The target is an Ig-like domain-containing protein from Epibacterium ulvae.

Target sequence: MKKLFLATVLVISSVAAAQSETYRCKFHDPGRYNTIPKEVLVKVAPNNAGAEVVDPILLSERQAPKAARFVDNNSKLLRVRWRVDGATFRGGAKSDMDFSMVYRKARNRASITLTIANFDNTDSGTGHCVLE

Starting nanobody, numbered sequentially along the chain: QVQLQESGGGLVQAGGSLRLSCAASGRTSSIIIMGWFRQAPGKEREFVAAINWRRGGTNYADSVKGRFTISRDNAKNTVYLQMNSLKPEDTAVYYCAAAGDLSPGADYDYWGQGTQVTVSS

Co-folded model of the target and the binder:
Amino acid sequence: MKKLFLATVLVISSVAAAQSETYRCKFHDPGRYNTIPKEVLVKVAPNNAGAEVVDPILLSERQAPKAARFVDNNSKLLRVRWRVDGATFRGGAKSDMDFSMVYRKARNRASITLTIANFDNTDSGTGHCVLE
Amino acid sequence: QVQLQESGGGLVQAGGSLRLSCAASGRTSSIIIMGWFRQAPGKEREFVAAINWRRGGTNYADSVKGRFTISRDNAKNTVYLQMNSLKPEDTAVYYCAAAGDLSPGADYDYWGQGTQVTVSS
């Protein structure tokens, strides 16, 4: 009696695990009001599921890492918005700092804008990022 | 080189009001922010209020919100602190301060000599 063994072809498709991306962005100009941080780290979860931010102001305020209030990461752009709650300015003045960053990947050009709540100030700077 | 001169301090009863003034002179075109601070005997100097000199945005310490108002008169290079519903705990020397940027955590660049406010019970 010949037993027929059916060979099942196992097709193994390799699916690369989606991973977080970390962008290290450096800004060269402190802005008109000297409020633009020199460096920002942005860790972006896969599929725009969220992002975390570290900057020197967040660190000094013991709020790092900070969950981004908005993230959009695609092949052309990274957009991130975050807030430093009750940041301390000159000698104890406190206000929320609302940051918005756009990184244009093809040009390797980042722009950052800061609005200081209650002070009606916008500061801005430009820089570059490295994907780590 | 900015000089600051406070005025308007004095003795007032609890529940009363007082208006402080701070006149700026010298290179006032460099001023971006002005603020008021106070120091009671035996205590550290504490923040009271600040105003963005050019845009008018304001910021207050929680202990004075709703009672104190900071304002400006750019034509006179003067900032004001209107203090209402005064309490004995508001007794302090009040200082005016100014700075040329908004650097986080940095102290103010220029300080006045202070004016005494005394609130009697």
């Amino acid at each position: 009696m010949k037993k027929l063994f059916l060979a099942t072809v196992l097709v193994i498709s390799s699916v690369a695990a989606a991973q977080s991306e970390t962008y290290r962005c450096k800004f060269h100009d402190p802005g008109r009001y000297n409020t633009i941080p020199k460096e920002v780290l942005v860790k972006v979860a896969p599929n725009n599921a969220g992002a975390e931010v570290v900057d020197p102001i967040l660190l000094s305020e013991r709020q790092a890492p900070k969950a981004a209030r908005f993230v959009d990461n695609n092949s052309k752009l990274l957009r991130v918005r975050w807030r430093v709650d009750g940041a301390t300015f000159r000698g104890g003045a406190k206000s929320d700092m609302d940051f918005s960053m756009v990184y244009r990947k093809a040009r390797n050009r980042a722009s950052i804008t800061l609005t200081i709540a209650n002070f009606d100030n916008t500061d801005s700077g430009t820089g570059h990022c490295v994907l780590e | 080189q900015v000089q600051l001169q406070e005025s308007g301090g004095g003795l007032v009863q609890a529940g009363g009001s007082l208006r402080l003034s701070c006149a700026a002179s010298g290179r006032t075109s460099s001023i971006i922010i002005m603020g008021w601070f106070r120091q009671a005997p035996g205590k550290e100097r504490e923040f009271v209020a600040a105003i963005n000199w050019r845009r008018g945005g304001t910021n207050y310490a929680d202990s004075v919100k709703g009672r104190f108002t900071i304002s400006r008169d750019n034509a006179k290079n003067t900032v004001y602190l209107q203090m209402n519903s005064l309490k004995p705990e508001d007794t302090a020397v009040y200082y005016c301060a100014a700075a040329g940027d908004l650097s986080p955590g940095a102290d103010y660049d220029y300080w006045g000599q202070g004016t005494q406010v005394t609130v009697s019970s």

Every structure and binding outcome described here is a computational prediction rather than a measurement.

## Design 1: positions 106 and 107

Mutating the nanobody's alanine 106 to tyrosine and aspartate 107 to proline is predicted to impair binding severely. Originally, Ala106 rests against target Arg90 and makes a backbone hydrogen bond with target Gly91, while Asp107's backbone bonds to Arg90. The mutant cannot be placed reliably. A tyrosine ring may crowd this close approach, though either mutation could be responsible.

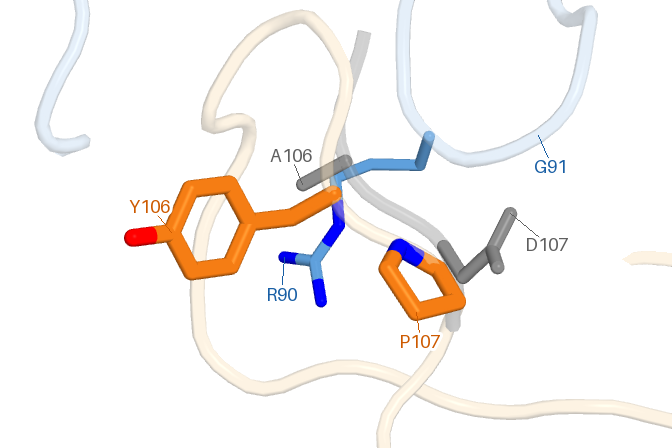
Ala106 to tyrosine and Asp107 to proline near target Arg90 and Gly91, with old side chains gray, new ones orange and target residues blue. Each close-up shows one of several predicted models, with close polar atoms joined by dashes; only those that persist from model to model count as bonds in the text.

## Design 2: positions 101 and 104

Aspartate 101 to proline with proline 104 to serine scores far below the incumbent, still the starting nanobody. Asp101 forms a salt bridge with target Arg90, and Pro104 lies against target Thr35 and Ile57. The mutations remove that charge and a nonpolar ring, and may reshape CDR3. No dependable complex emerges.

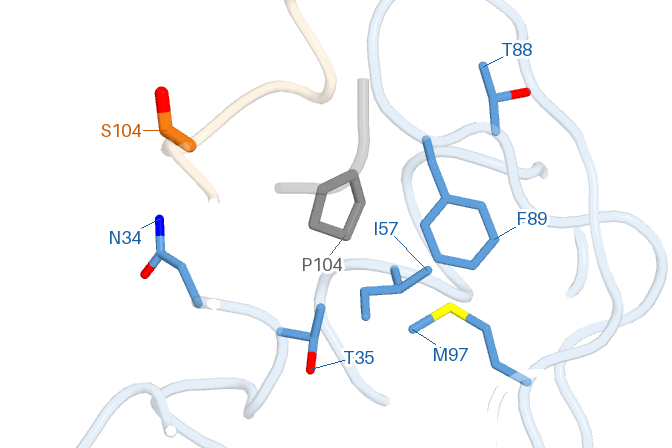
Pro104 to serine, overlaid on the earlier pose, near target Thr35, Ile57 and Thr88.

## Design 3: positions 102 and 104

Leucine 102 to methionine plus proline 104 to tyrosine is predicted to be deleterious. Leu102 nestles among target Tyr33, Ile116, Phe119 and Asn121, with a backbone hydrogen bond to Tyr33. Methionine is hydrophobic but more flexible, and tyrosine gives up proline's rigidity. Either might loosen the loop, but the mutant's placement is uncertain.

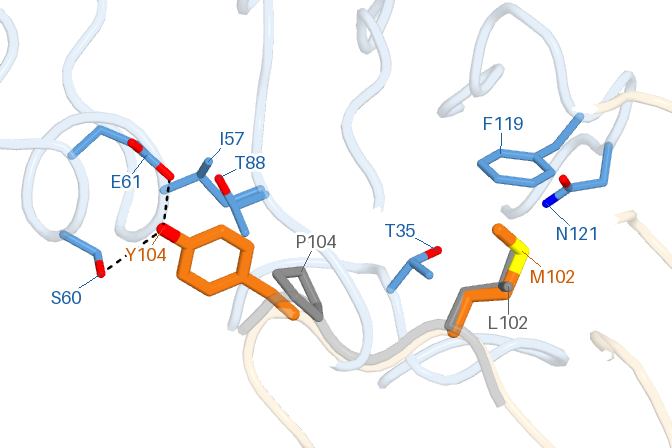
Leu102 to methionine and Pro104 to tyrosine near target Thr35, Ile57 and Phe119.

## Design 4: positions 33 and 102

Isoleucine 33 to leucine and leucine 102 to isoleucine together score far below the incumbent. The nanobody's Ile33, in CDR1, touches target Arg90 and Phe119, the latter shared with Leu102. These swaps only move a side-chain branch, yet leave no trustworthy binding mode, suggesting that shape matters around Phe119.

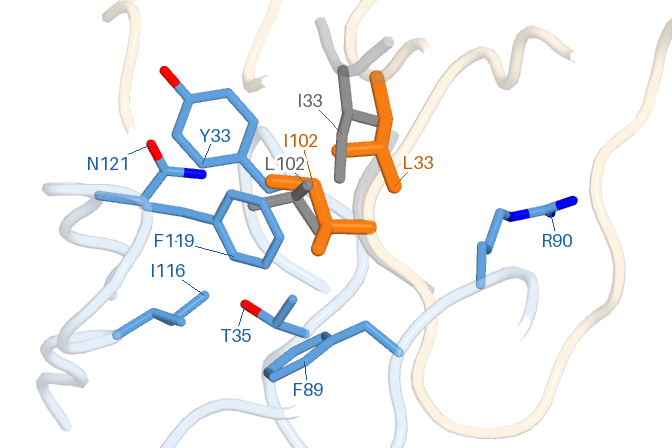
Ile33 to leucine and Leu102 to isoleucine near target Tyr33, Arg90 and Phe119.

## Design 5: positions 33 and 108

Changing isoleucine 33 to serine and tyrosine 108 to tryptophan is predicted to impair binding greatly. Tyr108 covers target Arg90 and Gly91 and hydrogen-bonds to Arg90's backbone. Tryptophan may be too large there, while serine loses Ile33's hydrophobic bulk. Without a credible complex, the two effects cannot be separated.

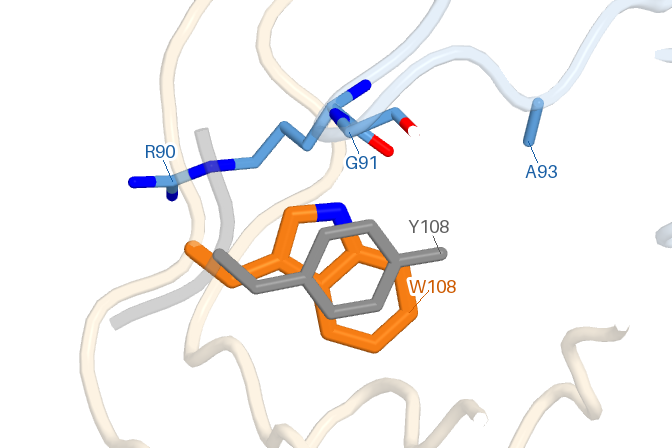
Tyr108 to tryptophan beside target Arg90, Gly91 and Ala93.

## Design 6: positions 102 and 108

Leucine 102 to serine with tyrosine 108 to glutamate is predicted to be strongly deleterious. Small polar side chains replace the leucine against target Phe119 and the ring over target Arg90. Glutamate could in principle pair with that arginine, but no convincing arrangement appears, perhaps because so much nonpolar surface is gone.

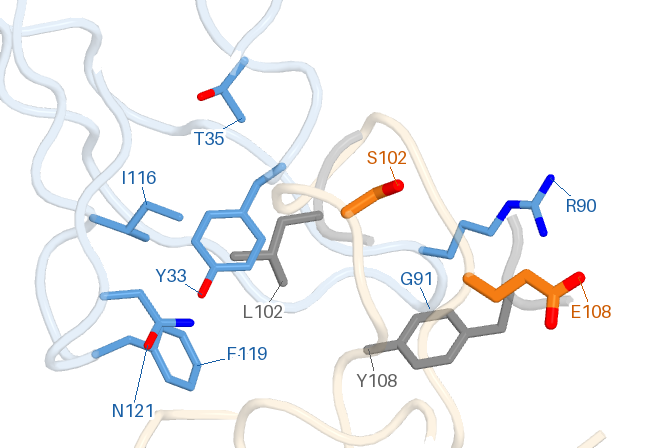
Leu102 to serine and Tyr108 to glutamate near target Tyr33, Arg90 and Phe119.

## Design 7: positions 55 and 58

In CDR2, arginine 55 to tryptophan plus threonine 58 to methionine scores below the incumbent. Arg55 lies against target Asp120, where a positive charge is plausibly welcome and tryptophan offers none. Thr58 bonds to target Asn118 through the backbone, which methionine could in principle preserve. The mutant's position is unresolved.

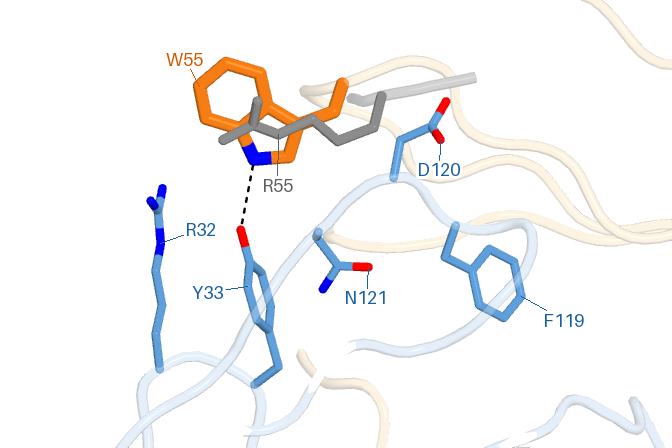
Arg55 to tryptophan near target Phe119, Asp120 and Asn121.

## Design 8: positions 59 and 108

Asparagine 59 to valine with tyrosine 108 to phenylalanine is predicted to improve binding. Asn59 touches target Phe119 and hydrogen-bonds to the backbone of target Lys94. Valine gives up that bond but meets both Phe119 and target Phe89, an aromatic patch that plausibly suits a hydrophobic side chain.

Phe108 still covers target Arg90 and Gly91, without tyrosine's hydrogen bond. Elsewhere, the nanobody's Asn52 loses its bond to target Asn121, and Asp101 and Leu102 draw away from target Tyr33 and Ile116, respectively. Both mutations enter the incumbent.

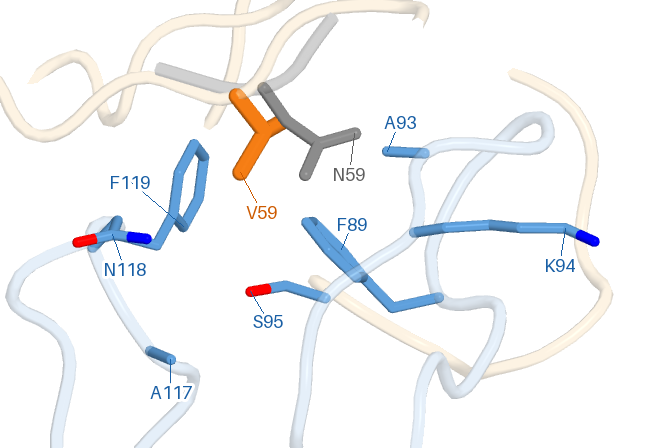
Asn59 to valine near target Phe89, Lys94 and Phe119.

## Design 9: positions 107 and 108

Aspartate 107 to proline and phenylalanine 108 to tyrosine score above the incumbent. Pro107 keeps the backbone hydrogen bond to target Arg90, the restored Tyr108 sits on Arg90 and Gly91, and the nanobody's Ala106 gains a backbone bond to Arg90. Proline may stiffen the loop in a useful shape. Its tolerance here points toward Tyr106 as the trouble in design 1. The incumbent now has Val59, Pro107 and Tyr108.

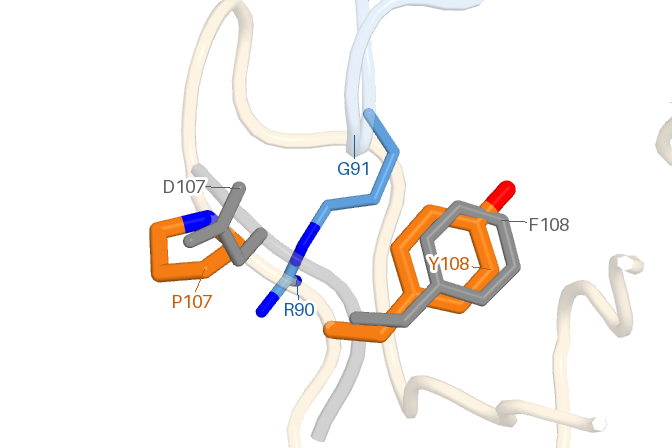
Asp107 to proline and Phe108 to tyrosine beside target Arg90 and Gly91.

## Design 10: positions 33 and 55

Isoleucine 33 to leucine with arginine 55 to lysine is predicted to impair binding sharply. Leu33 still meets target Arg90 and Phe119. Lys55, however, only grazes target Asp120, losing arginine's close contact and hydrogen bond to its backbone. The nanobody's Gly57 also loses its bond to Asp120, and Val59 and Leu102 part from target Phe89, although Gly105 gains a bond to target Thr88. Charge alone may not suffice at 55, but Leu33 could also disturb the fit.

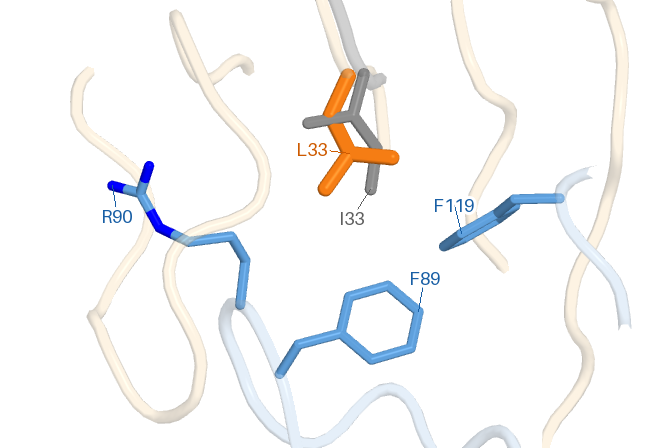
Ile33 to leucine near target Phe89, Arg90 and Phe119.

## Design 11: positions 103 and 109

Serine 103 to arginine plus aspartate 109 to serine is predicted to be beneficial. Arg103 trades serine's hydrogen bond to target Asn34 for packing against it, and brings a like charge near target Arg90. Ser109 replaces a salt bridge to Arg90 with a hydrogen bond.

These contacts do not readily explain the gain. Shifts elsewhere may contribute: Val59 reaches target Ala93, and the nanobody's Arg54 moves away from the similarly charged target Arg32. However, Asp101 and Ala106 lose backbone bonds to Arg90. Both mutations join the incumbent.

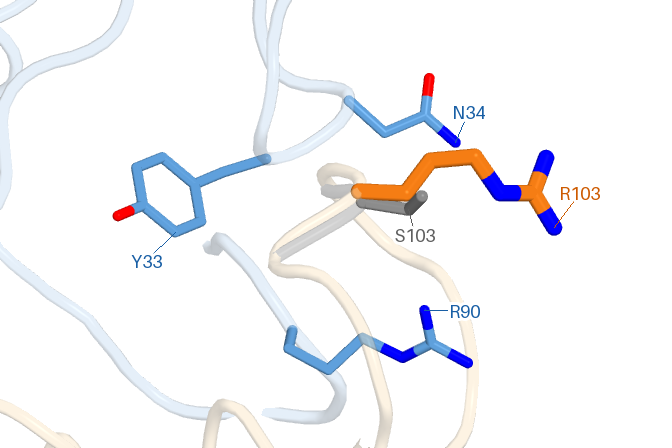
Ser103 to arginine near target Tyr33, Asn34 and Arg90.

## Design 12: positions 103 and 108

Arginine 103 to tyrosine with tyrosine 108 to glutamate scores far below the incumbent and yields no reliable complex. Removing a positive charge near target Arg90 and adding a negative one looks attractive on paper. As in design 6, though, the ring covering Arg90 and Gly91 disappears, which may matter more.

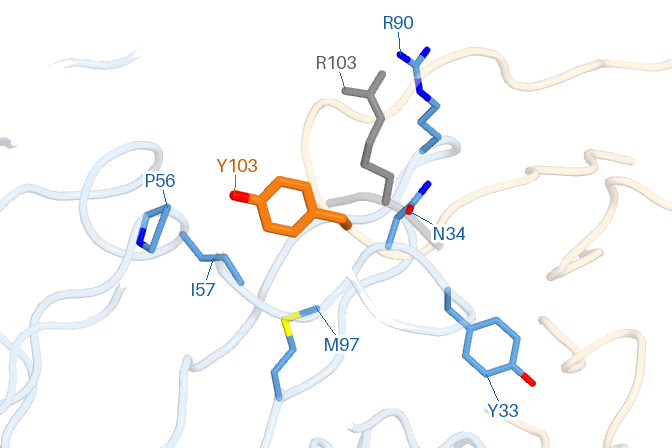
Arg103 to tyrosine near target Tyr33, Asn34 and Arg90.

## Design 13: positions 55 and 102

Mutating arginine 55 to serine and leucine 102 to arginine is predicted to be highly deleterious. The incumbent's Leu102 sits among target Tyr33, Phe89, Phe119 and Asn121, a largely aromatic pocket where burying a charge is probably costly. Serine may also be too short to reach target Asp120. The mutant finds no clear placement.

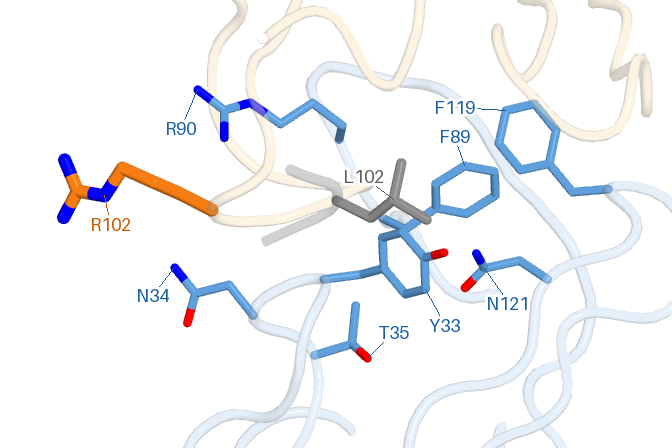
Leu102 to arginine, overlaid on the earlier pose, among target Tyr33, Phe89 and Phe119.

## Design 14: positions 59 and 102

Valine 59 to threonine with leucine 102 to valine is predicted to impair binding substantially. Threonine puts a hydroxyl where Val59 meets target Phe89, Ala93 and Phe119, and valine shortens the side chain at 102. Both could weaken packing on the same phenylalanines, though the modelled complex is too uncertain to confirm this.

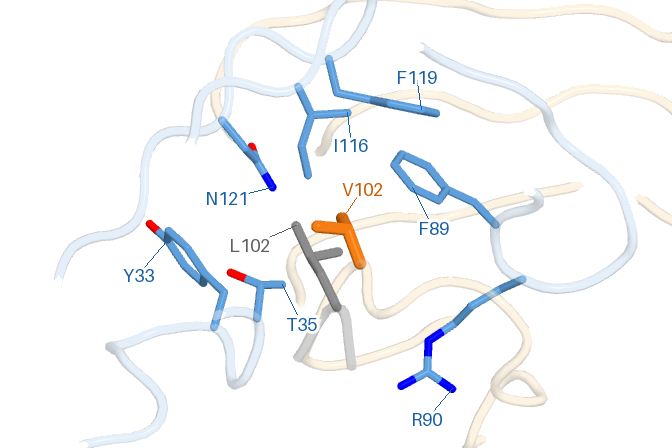
Leu102 to valine near target Tyr33, Phe89 and Phe119.

## Design 15: positions 52 and 102

Asparagine 52 to leucine combined with leucine 102 to valine scores far below the incumbent, with no believable binding mode. Asn52 hydrogen-bonds to the backbone of target Phe119 and Asp120, which leucine's side chain cannot do. Val102 recurs from design 14, making it a suspect, although it never appears alone.

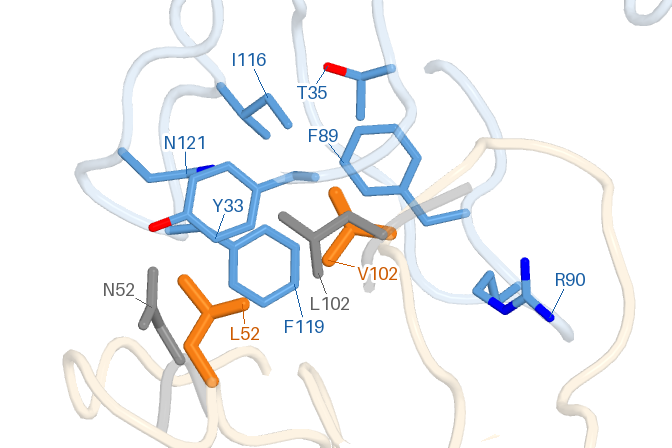
Asn52 to leucine and Leu102 to valine near target Tyr33, Phe119 and Asn121.

## Design 16: positions 55 and 102

Arginine 55 to lysine plus leucine 102 to histidine is predicted to be strongly deleterious. Lysine already held target Asp120 poorly in design 10, and histidine's flat, polar ring may be a poor substitute for leucine between the target's aromatics. The new contacts cannot be determined.

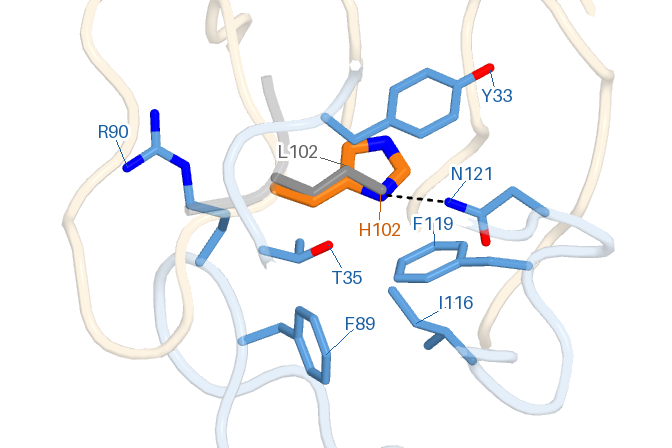
Leu102 to histidine among target Tyr33, Phe89 and Phe119.

## Design 17: positions 55 and 58

With arginine 55 to tryptophan and threonine 58 to serine, the design scores below the incumbent. Ser58 preserves the backbone bond with target Asn118, but Trp55 only brushes target Asp120. The nanobody's Arg54 returns toward target Arg32 and Val59 leaves target Ala93, while Ala106 regains its bond to target Arg90. Losing Arg55 seems the likelier cause.

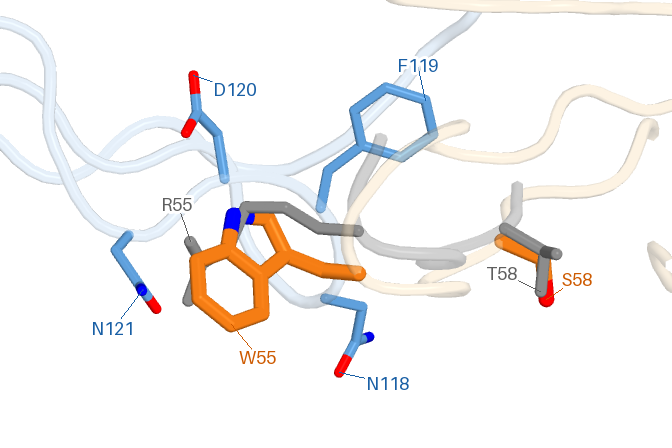
Arg55 to tryptophan and Thr58 to serine near target Asn118 and Asp120.

## Design 18: positions 32 and 108

Isoleucine 32 to arginine with tyrosine 108 to arginine is predicted to impair binding severely. The nanobody's Ile32 leans on target Tyr33, and Tyr108 covers target Arg90. Both become charged, and Arg108 may repel Arg90. No well-defined complex results.

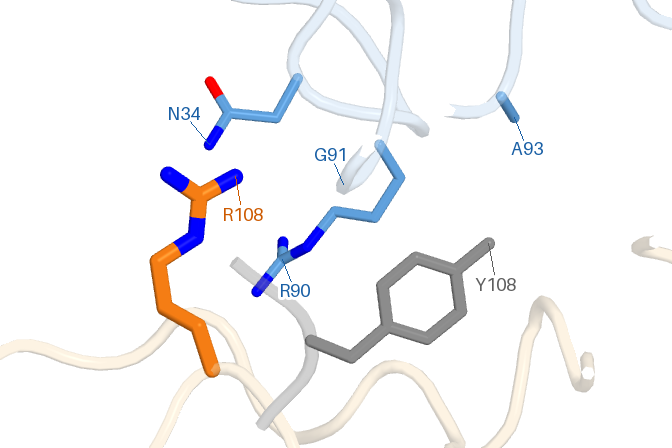
Tyr108 to arginine, overlaid on the earlier pose, near target Arg90 and Gly91.

## What the predictions favor

Design 11 is the best overall, with a confidently modelled interface and predicted binding far above the starting nanobody's. It carries Val59, Arg103, Pro107 and Ser109.

Final sequence: QVQLQESGGGLVQAGGSLRLSCAASGRTSSIIIMGWFRQAPGKEREFVAAINWRRGGTVYADSVKGRFTISRDNAKNTVYLQMNSLKPEDTAVYYCAAAGDLRPGAPYSYWGQGTQVTVSS

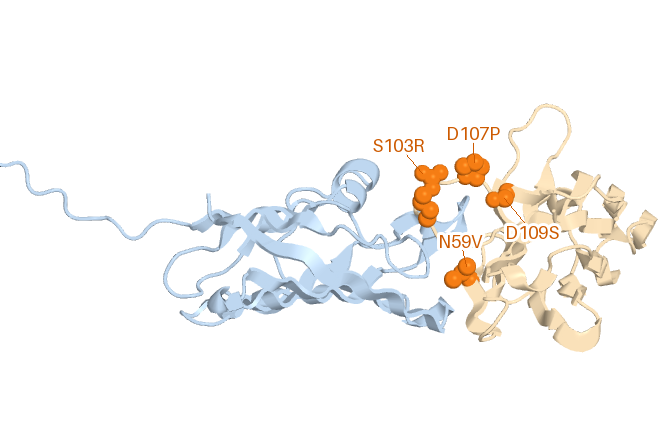
The final complex, target pale blue and nanobody pale orange, with side chains that differ from the start as orange spheres.

Mutations always come in pairs, so individual preferences are inferences. The predictions favor closely fitting hydrophobic side chains around target Phe89 and Phe119, namely the nanobody's Ile33, Val59 and Leu102. Every design that replaces Ile33 or Leu102 scores lower, even with similar residues.

Around target Arg90 and Gly91, they favor a small Ala106, Pro107, a tyrosine or phenylalanine ring at 108, and the salt bridge from Asp101. The salt bridge from 109 appears dispensable, and arginine is accepted at 103. Pro104 is best kept against target Thr35 and Ile57. Along target Asn118 to Asp120, the preference is for Asn52's hydrogen bonds, the backbone bond from 58 and arginine at 55.

The changes to avoid are polar, charged or differently shaped residues at 102, bulk at 106, charge or tryptophan at 108, and replacing Arg55, even with lysine.